# Fitting a minibinder to a flagellar protein

A histidine projects from a helix of the target, a flagellar protein from the Terrabacteria group, and meets two helices of a 63-residue minibinder. Nearby lie arginines and strands bearing isoleucines and threonines.

Target sequence: MSEVRHIQHVTPSQGTTAPQRAAQGSGQAFQAALQQARCRVKFSAHAQARLQSRHIELDAEALRRVENAVDRAAEKGSRESLLLMDDVALIVSVRNRTVITAIDKESLKENVFTNIDSAVVL

Starting binder sequence: SPVEAFLDLAFRILEQRYGSPDLSNDEVDRLVMETIKEGGFSERTVDTGAFQLWKIIFLLRNQ

Backbone model:
Amino acid sequence: MSEVRHIQHVTPSQGTTAPQRAAQGSGQAFQAALQQARCRVKFSAHAQARLQSRHIELDAEALRRVENAVDRAAEKGSRESLLLMDDVALIVSVRNRTVITAIDKESLKENVFTNIDSAVVL
Amino acid sequence: SPVEAFLDLAFRILEQRYGSPDLSNDEVDRLVMETIKEGGFSERTVDTGAFQLWKIIFLLRNQ
């Protein structure tokens, strides 16, 4: 509920007579929501639940890096990729352009993911 | 194995609710969540099972 929805900022700096809504959310939260809506990589509902339960928020820059990493992996013919971040590893189907799940660093050694054919440090 | 049980349940739901493995990505996403809801699988099994299910469905729907 805290995010500015849609493309409301198309001309946000031009309204001088609009009713003053002081509640424009934080710039970082708005930019992250906008980037997520425009991102060509989908986060599955399961992946979103994992990130939320681990209190991991991906800002707009992190989302751009995920998208770029998936694009580069696809250019190299990768099918399944591991994207390493500070606290989390994202398991990505490159062909579906979908983040399937997020695994914290401590759990990474305990899971078996066969046939991952690329890894990218973000 | 627990991952095989996850996949068996997922394919049973697929047959019952979707009828064909020709699923869009949104449908695969829903199938995963339905399988999680109906099963009592560990987090580890869910993560590995979801990974495998996405791969298998991609291969089946592109035959």

That histidine is H46, and the binder approaches it with helices 2 and 3. All structures here are computed, and every effect on binding is estimated from them rather than measured. Each step makes one mutation in the reference, meaning the best design so far.

## Along helix 3

Q: Binder E43 lies against target R50, hydrogen-bonds to it through the backbone and forms a salt bridge with target R54. What does E43Q do?

A: It comes out far behind in the prediction, with no reliable binding pose. Glutamine has a similar shape but no charge, so lost attraction to the arginines is the likely cause.

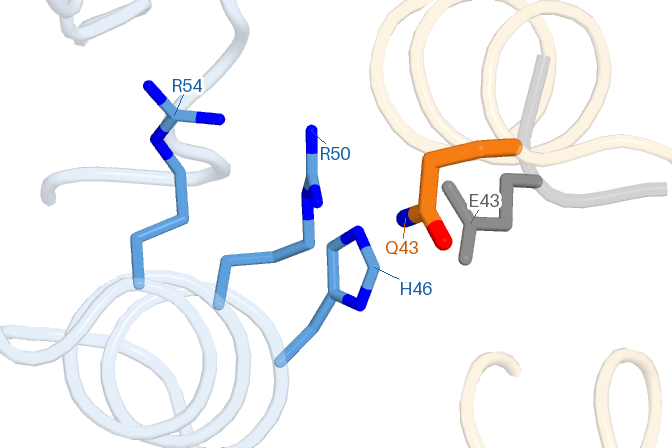
E43Q beside target H46, R50 and R54, with the old side chain in gray, the new one in orange and target residues in blue. Dashes in these pictures mark polar contacts in a single prediction; the discussion ignores those that don't recur across predictions.

Q: Binder F58 rests against target R95. How does F58K fare?

A: It ranks worse, and its placement on the target is uncertain. Lysine probably brings an unwelcome positive charge close to R95.

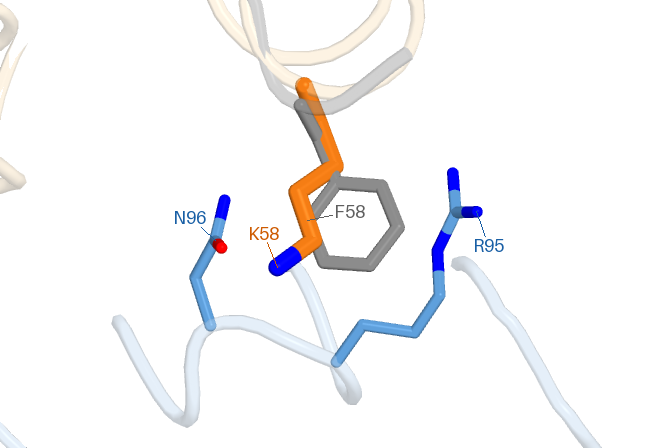
F58K with target R95 and N96.

Q: Binder K55 only grazes target E80, R95, T114 and N115. What follows from K55R?

A: The calculation strongly favors it, and R55 enters the reference. The arginine lies against E80 and N115 and hydrogen-bonds to N115, while binder R44 gains contact with target N111. Its broad guanidinium group may reach partners that lysine cannot.

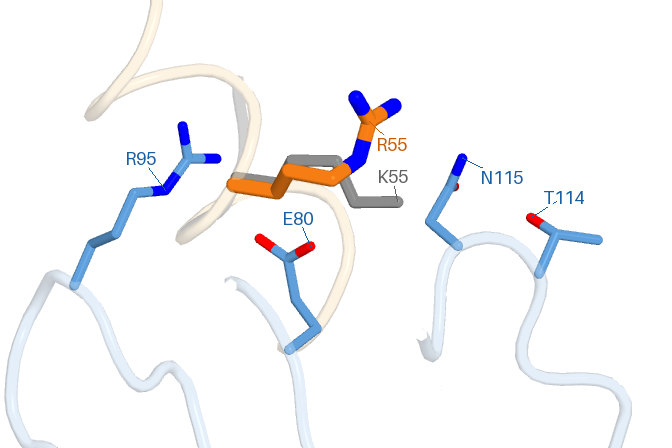
K55R among target E80, R95, T114 and N115.

Q: Binder F51 nestles among target E80, I91, F113 and I116. What happens with F51D?

A: It is predicted to destabilize the complex greatly, and no dependable pose emerges. Aspartate would leave this largely hydrophobic patch unfilled and put a negative charge near E80.

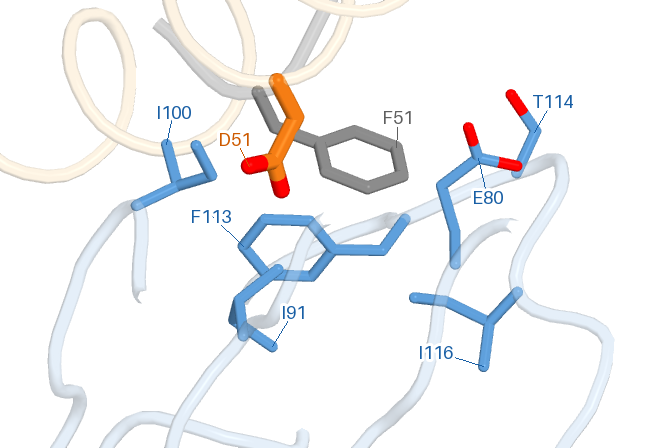
F51D with target E80, I91, F113 and I116.

## Where helices 2 and 3 meet the target

Q: Binder I36, on helix 2, leans on target H46. How does I36M compare?

A: It ranks far worse and cannot be placed with confidence. Methionine is also hydrophobic, which suggests that isoleucine's compact, branched shape matters.

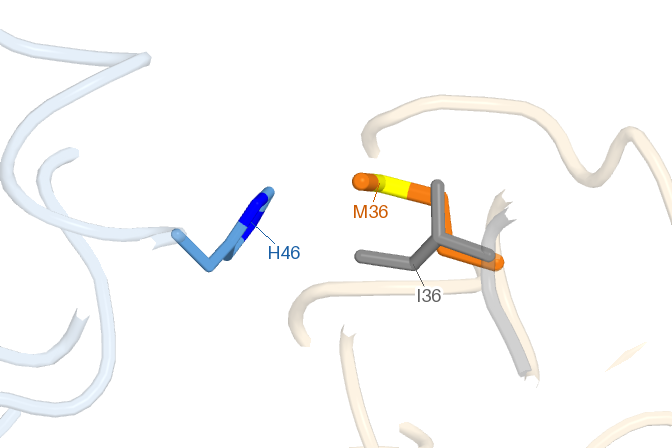
I36M next to target H46.

Q: Binder D29, also on helix 2, touches target S44 and A45 and hydrogen-bonds to the A45 backbone. What is the effect of D29S?

A: It is heavily disfavored by the calculation, with no clear binding arrangement. Serine may be too short to keep the backbone bond, and it gives up a negative charge near target K42.

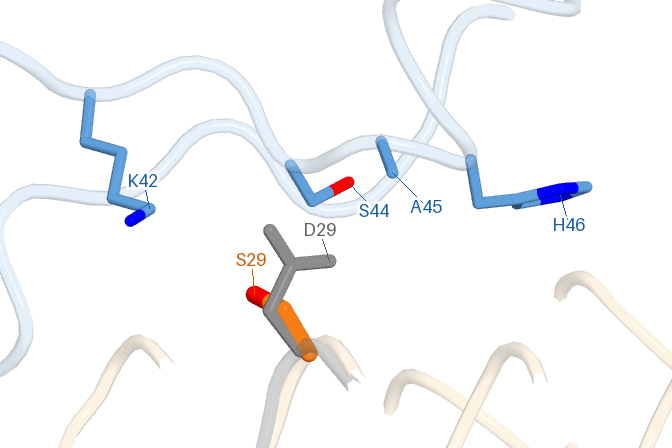
D29S near target K42, S44, A45 and H46.

Q: On helix 3, binder F58 still contacts target R95. What about F58V?

A: This mutation falls far behind in the prediction and leaves the pose unresolved. Valine probably offers R95 too little, having neither an aromatic face nor an opposite charge.

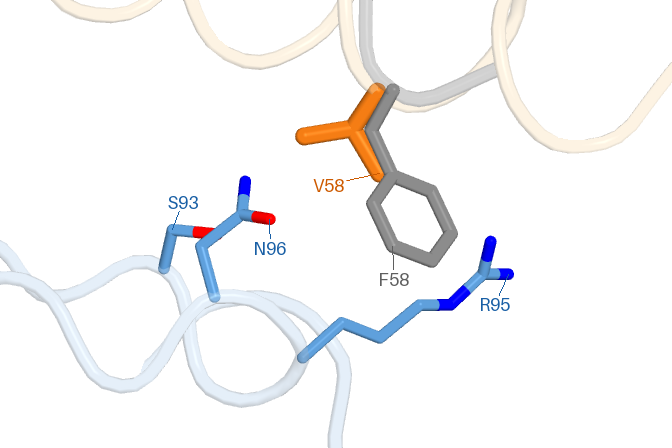
F58V with target S93, R95 and N96.

Q: Binder N25, on helix 2, sits against target N96. What does N25H do?

A: It ranks about the same, so the reference keeps N25. The histidine touches target K42 and hydrogen-bonds to target T98, while binder F58 picks up N96. One set of contacts seems to substitute for another.

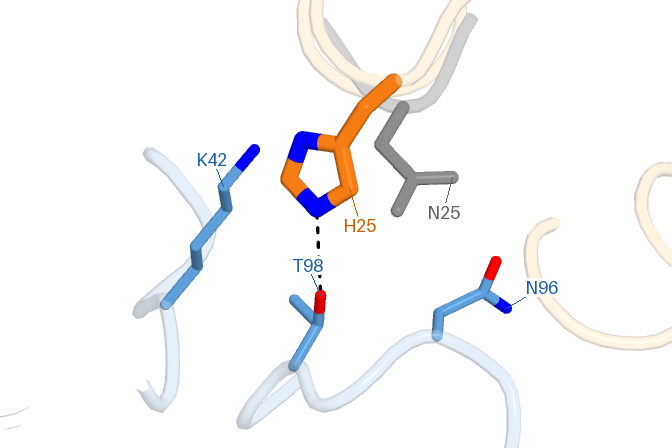
N25H among target K42, N96 and T98.

Q: Binder A50, on helix 3, makes only faint contact with target I100. How does A50M fare?

A: The calculation strongly disfavors it and finds no convincing pose. There may be too little room for a long side chain between this helix and the target strand.

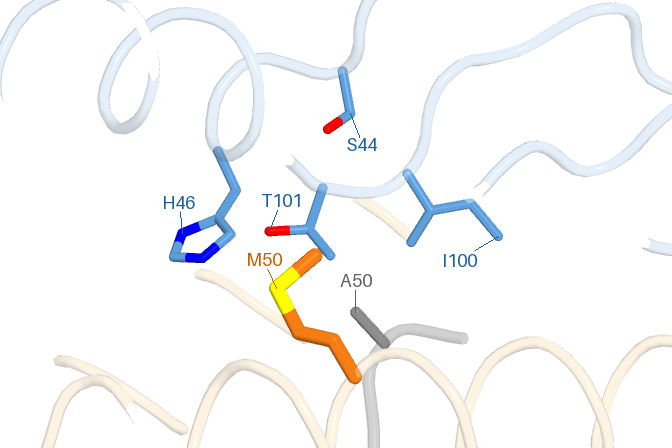
A50M with target S44, H46, I100 and T101.

Q: Binder I36 provides a nonpolar surface for target H46. What follows from I36N?

A: It ranks far worse, with no trustworthy placement. Taken with I36M, this suggests that the position needs both isoleucine's shape and its hydrophobicity.

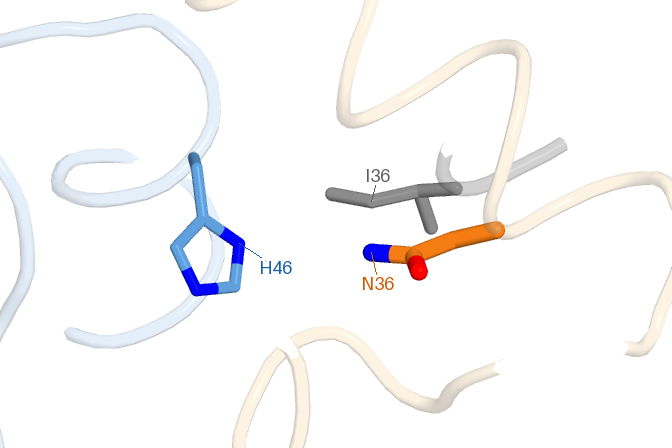
I36N beside target H46.

## Around target E80, R95 and N96

Q: The ring of binder F51 meets target E80, I91, F113 and I116. How does F51W compare?

A: It comes out far behind in the prediction. Tryptophan keeps those partners and adds target T114 and N115, so the contacts alone do not explain the result. The larger ring may fit awkwardly.

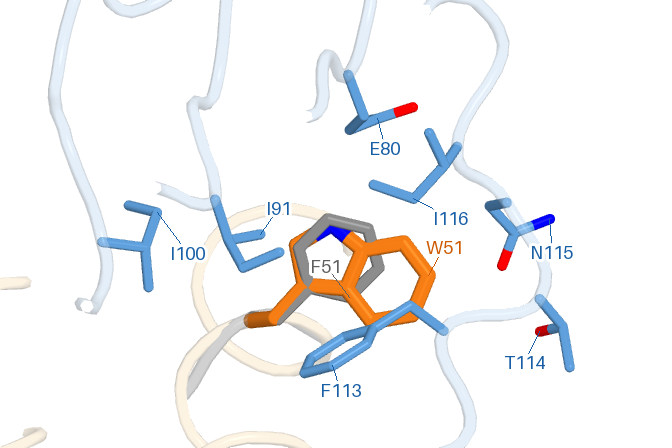
F51W among target E80, I91, F113, T114, N115 and I116.

Q: Binder L59, on helix 3, just brushes target R95. What happens with L59R?

A: It ranks better, and R59 joins R55 in the reference. The new arginine has no consistent target contact, but binder R55 gains a salt bridge with target E80, while binder Q52 loses a hydrogen bond to target T114. The benefit may be indirect.

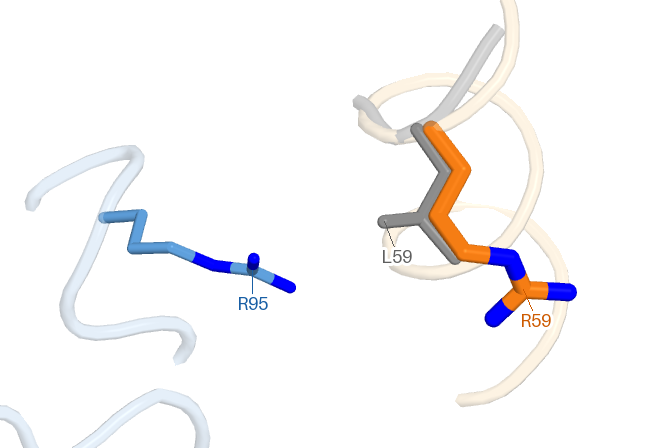
L59R near target R95.

Q: In this reference, binder N25 touches target N96 and hydrogen-bonds to its backbone. What is the effect of N25L?

A: It is predicted to destabilize the complex substantially. Leucine still touches N96, but its side chain cannot hydrogen-bond as asparagine and histidine can. Binder W54 also loses its packing with N96, F58 its packing with target R95, and R55 its salt bridge with target E80. A polar residue here may help seat helix 3.

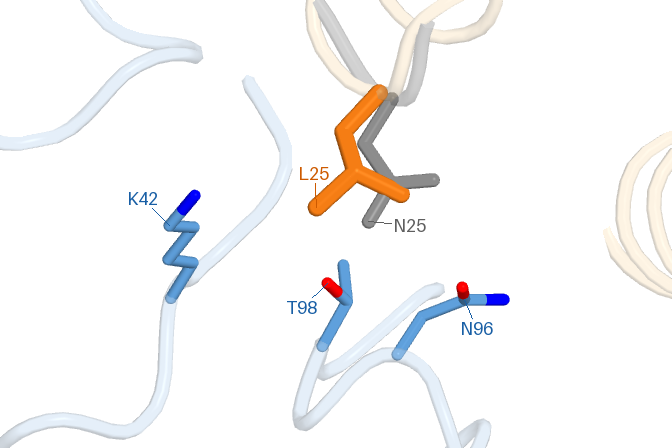
N25L with target K42, N96 and T98.

Q: Binder F58 now lies against target R95 and N96. What does F58D do?

A: It comes out ahead in the prediction, and D58 is carried forward. The aspartate forms a salt bridge with R95 and a hydrogen bond with N96, though it sits near the like charge of target E80. Binder R59 now touches target R79 and takes over the E80 salt bridge from R55, while binder N25 loses its bond to the N96 backbone. Charge pairing with R95, which neither lysine nor valine offers, plausibly outweighs the costs.

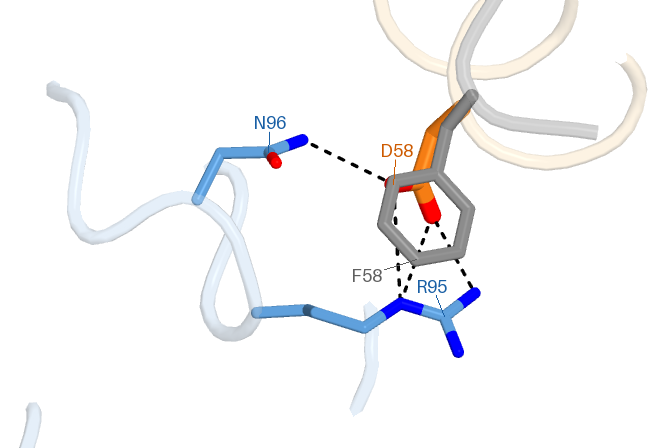
F58D beside target R95 and N96.

## The early turns of helix 3

Q: Binder R44 contacts target E110 and N111, forming a salt bridge with E110. How does R44E fare?

A: It comes out about level in the prediction, and the reference stands. Glutamate hardly reaches either residue, so that salt bridge appears to contribute little.

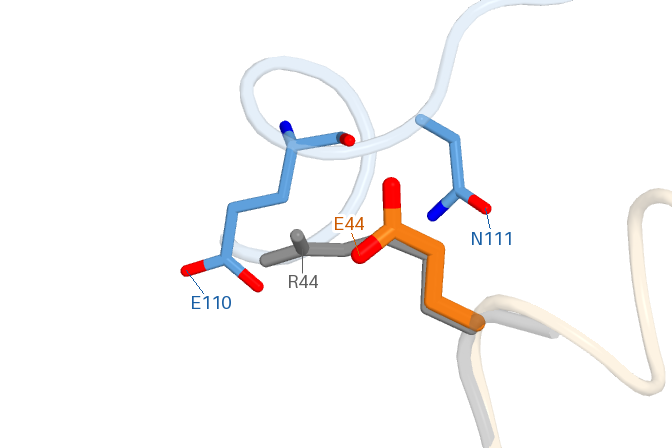
R44E with target E110 and N111.

Q: With binder R44 still against target E110 and N111, what about R44Y?

A: The ranking is essentially unchanged, and R44 stays. Tyrosine keeps only the N111 contact. Tolerance of positive, negative and aromatic side chains suggests a peripheral position.

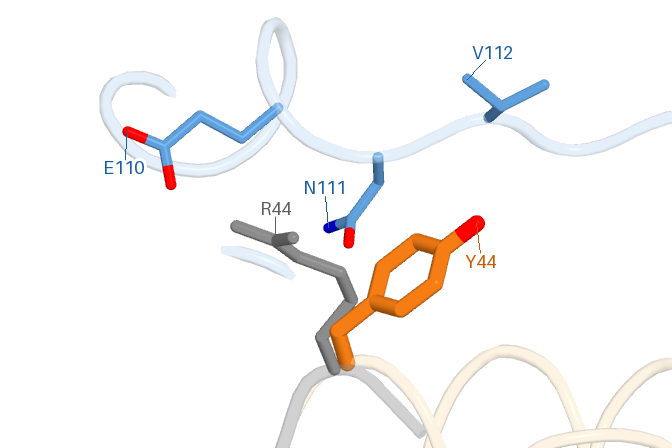
R44Y near target E110, N111 and V112.

Q: Binder V46 rests on target H46. What follows from V46Y?

A: The calculation has no clear preference, so V46 is retained. Tyrosine only skims target H46 and R50, which implies that the valine contact is dispensable.

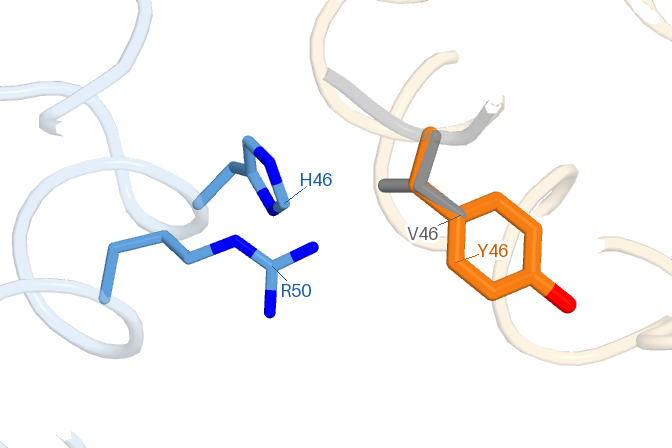
V46Y beside target H46 and R50.

## Packing on the target's helix and strand

Q: Binder M33, on helix 2, lies across target A45 and H46. What happens with M33R?

A: It ranks far worse, and no reliable complex is modelled. Arginine likely spoils a nonpolar contact while bringing positive charge to an already basic helix.

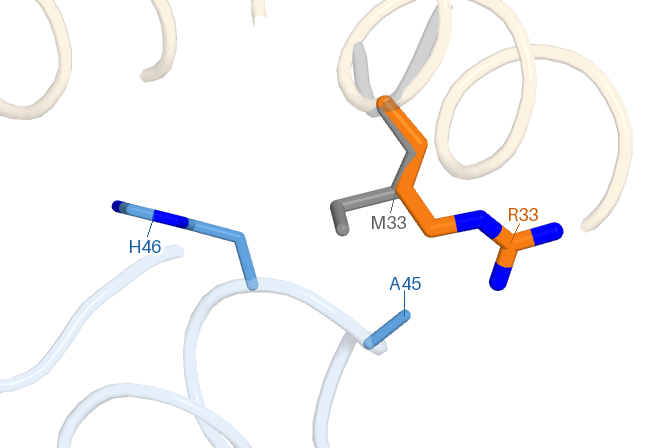
M33R with target A45 and H46.

Q: Binder W54, on helix 3, covers target N96, T98 and I100. How does W54Y compare?

A: It is sharply disfavored by the calculation, and its pose is uncertain. Tyrosine's smaller ring probably cannot span the same surface.

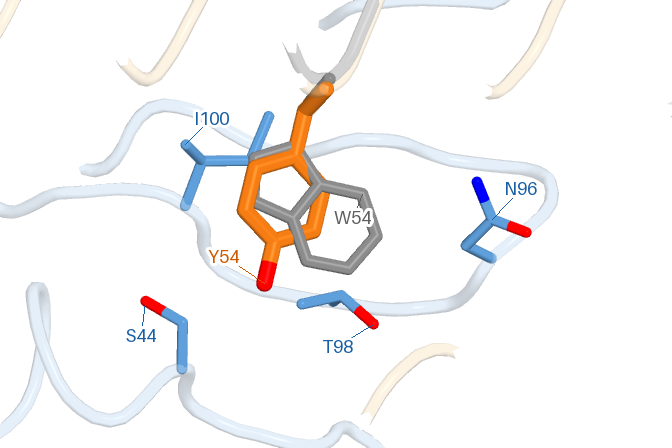
W54Y among target S44, N96, T98 and I100.

## The whole interface

The best design of the series carries K55R, F58D and L59R. It ranks far better than the start, and its interface is predicted with confidence.

Final binder sequence: SPVEAFLDLAFRILEQRYGSPDLSNDEVDRLVMETIKEGGFSERTVDTGAFQLWRIIDRLRNQ

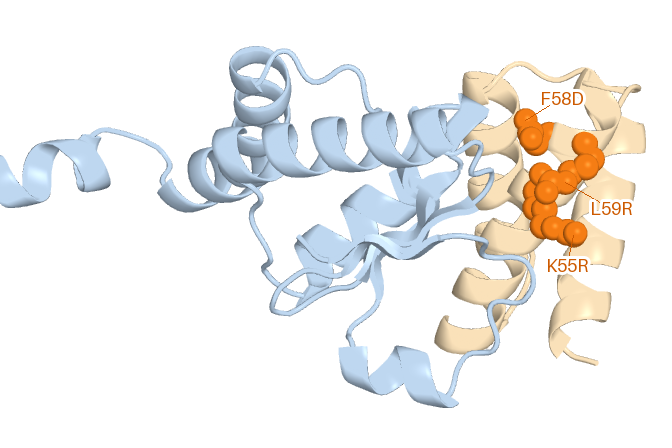
The final complex, with the target in pale blue, the binder in pale orange and side chains that differ from the start as orange spheres.

## What this target wants from a binder

The predictions favor closely fitted hydrophobic side chains: binder M33 and I36 against target H46, F51 against target I91, F113 and I116, and W54 across target N96, T98 and I100. They also favor keeping binder position 50 small.

Among polar residues, they favor acids on the binder: D29 at the backbone of target A45, E43 near target R50, and D58 at target R95. Binder D26 and D47 pair with target K42 and R50, respectively, though neither is varied here. Arginines are preferred at binder positions 55 and 59, near target E80, as is a hydrogen-bonding side chain at position 25. Positions 44 and 46 appear tolerant.

The calculations argue against neutralizing binder D29 or E43, placing positive charge at position 33 or 58, and reshaping the hydrophobic contacts, even with mutations as conservative as I36M, F51W or W54Y.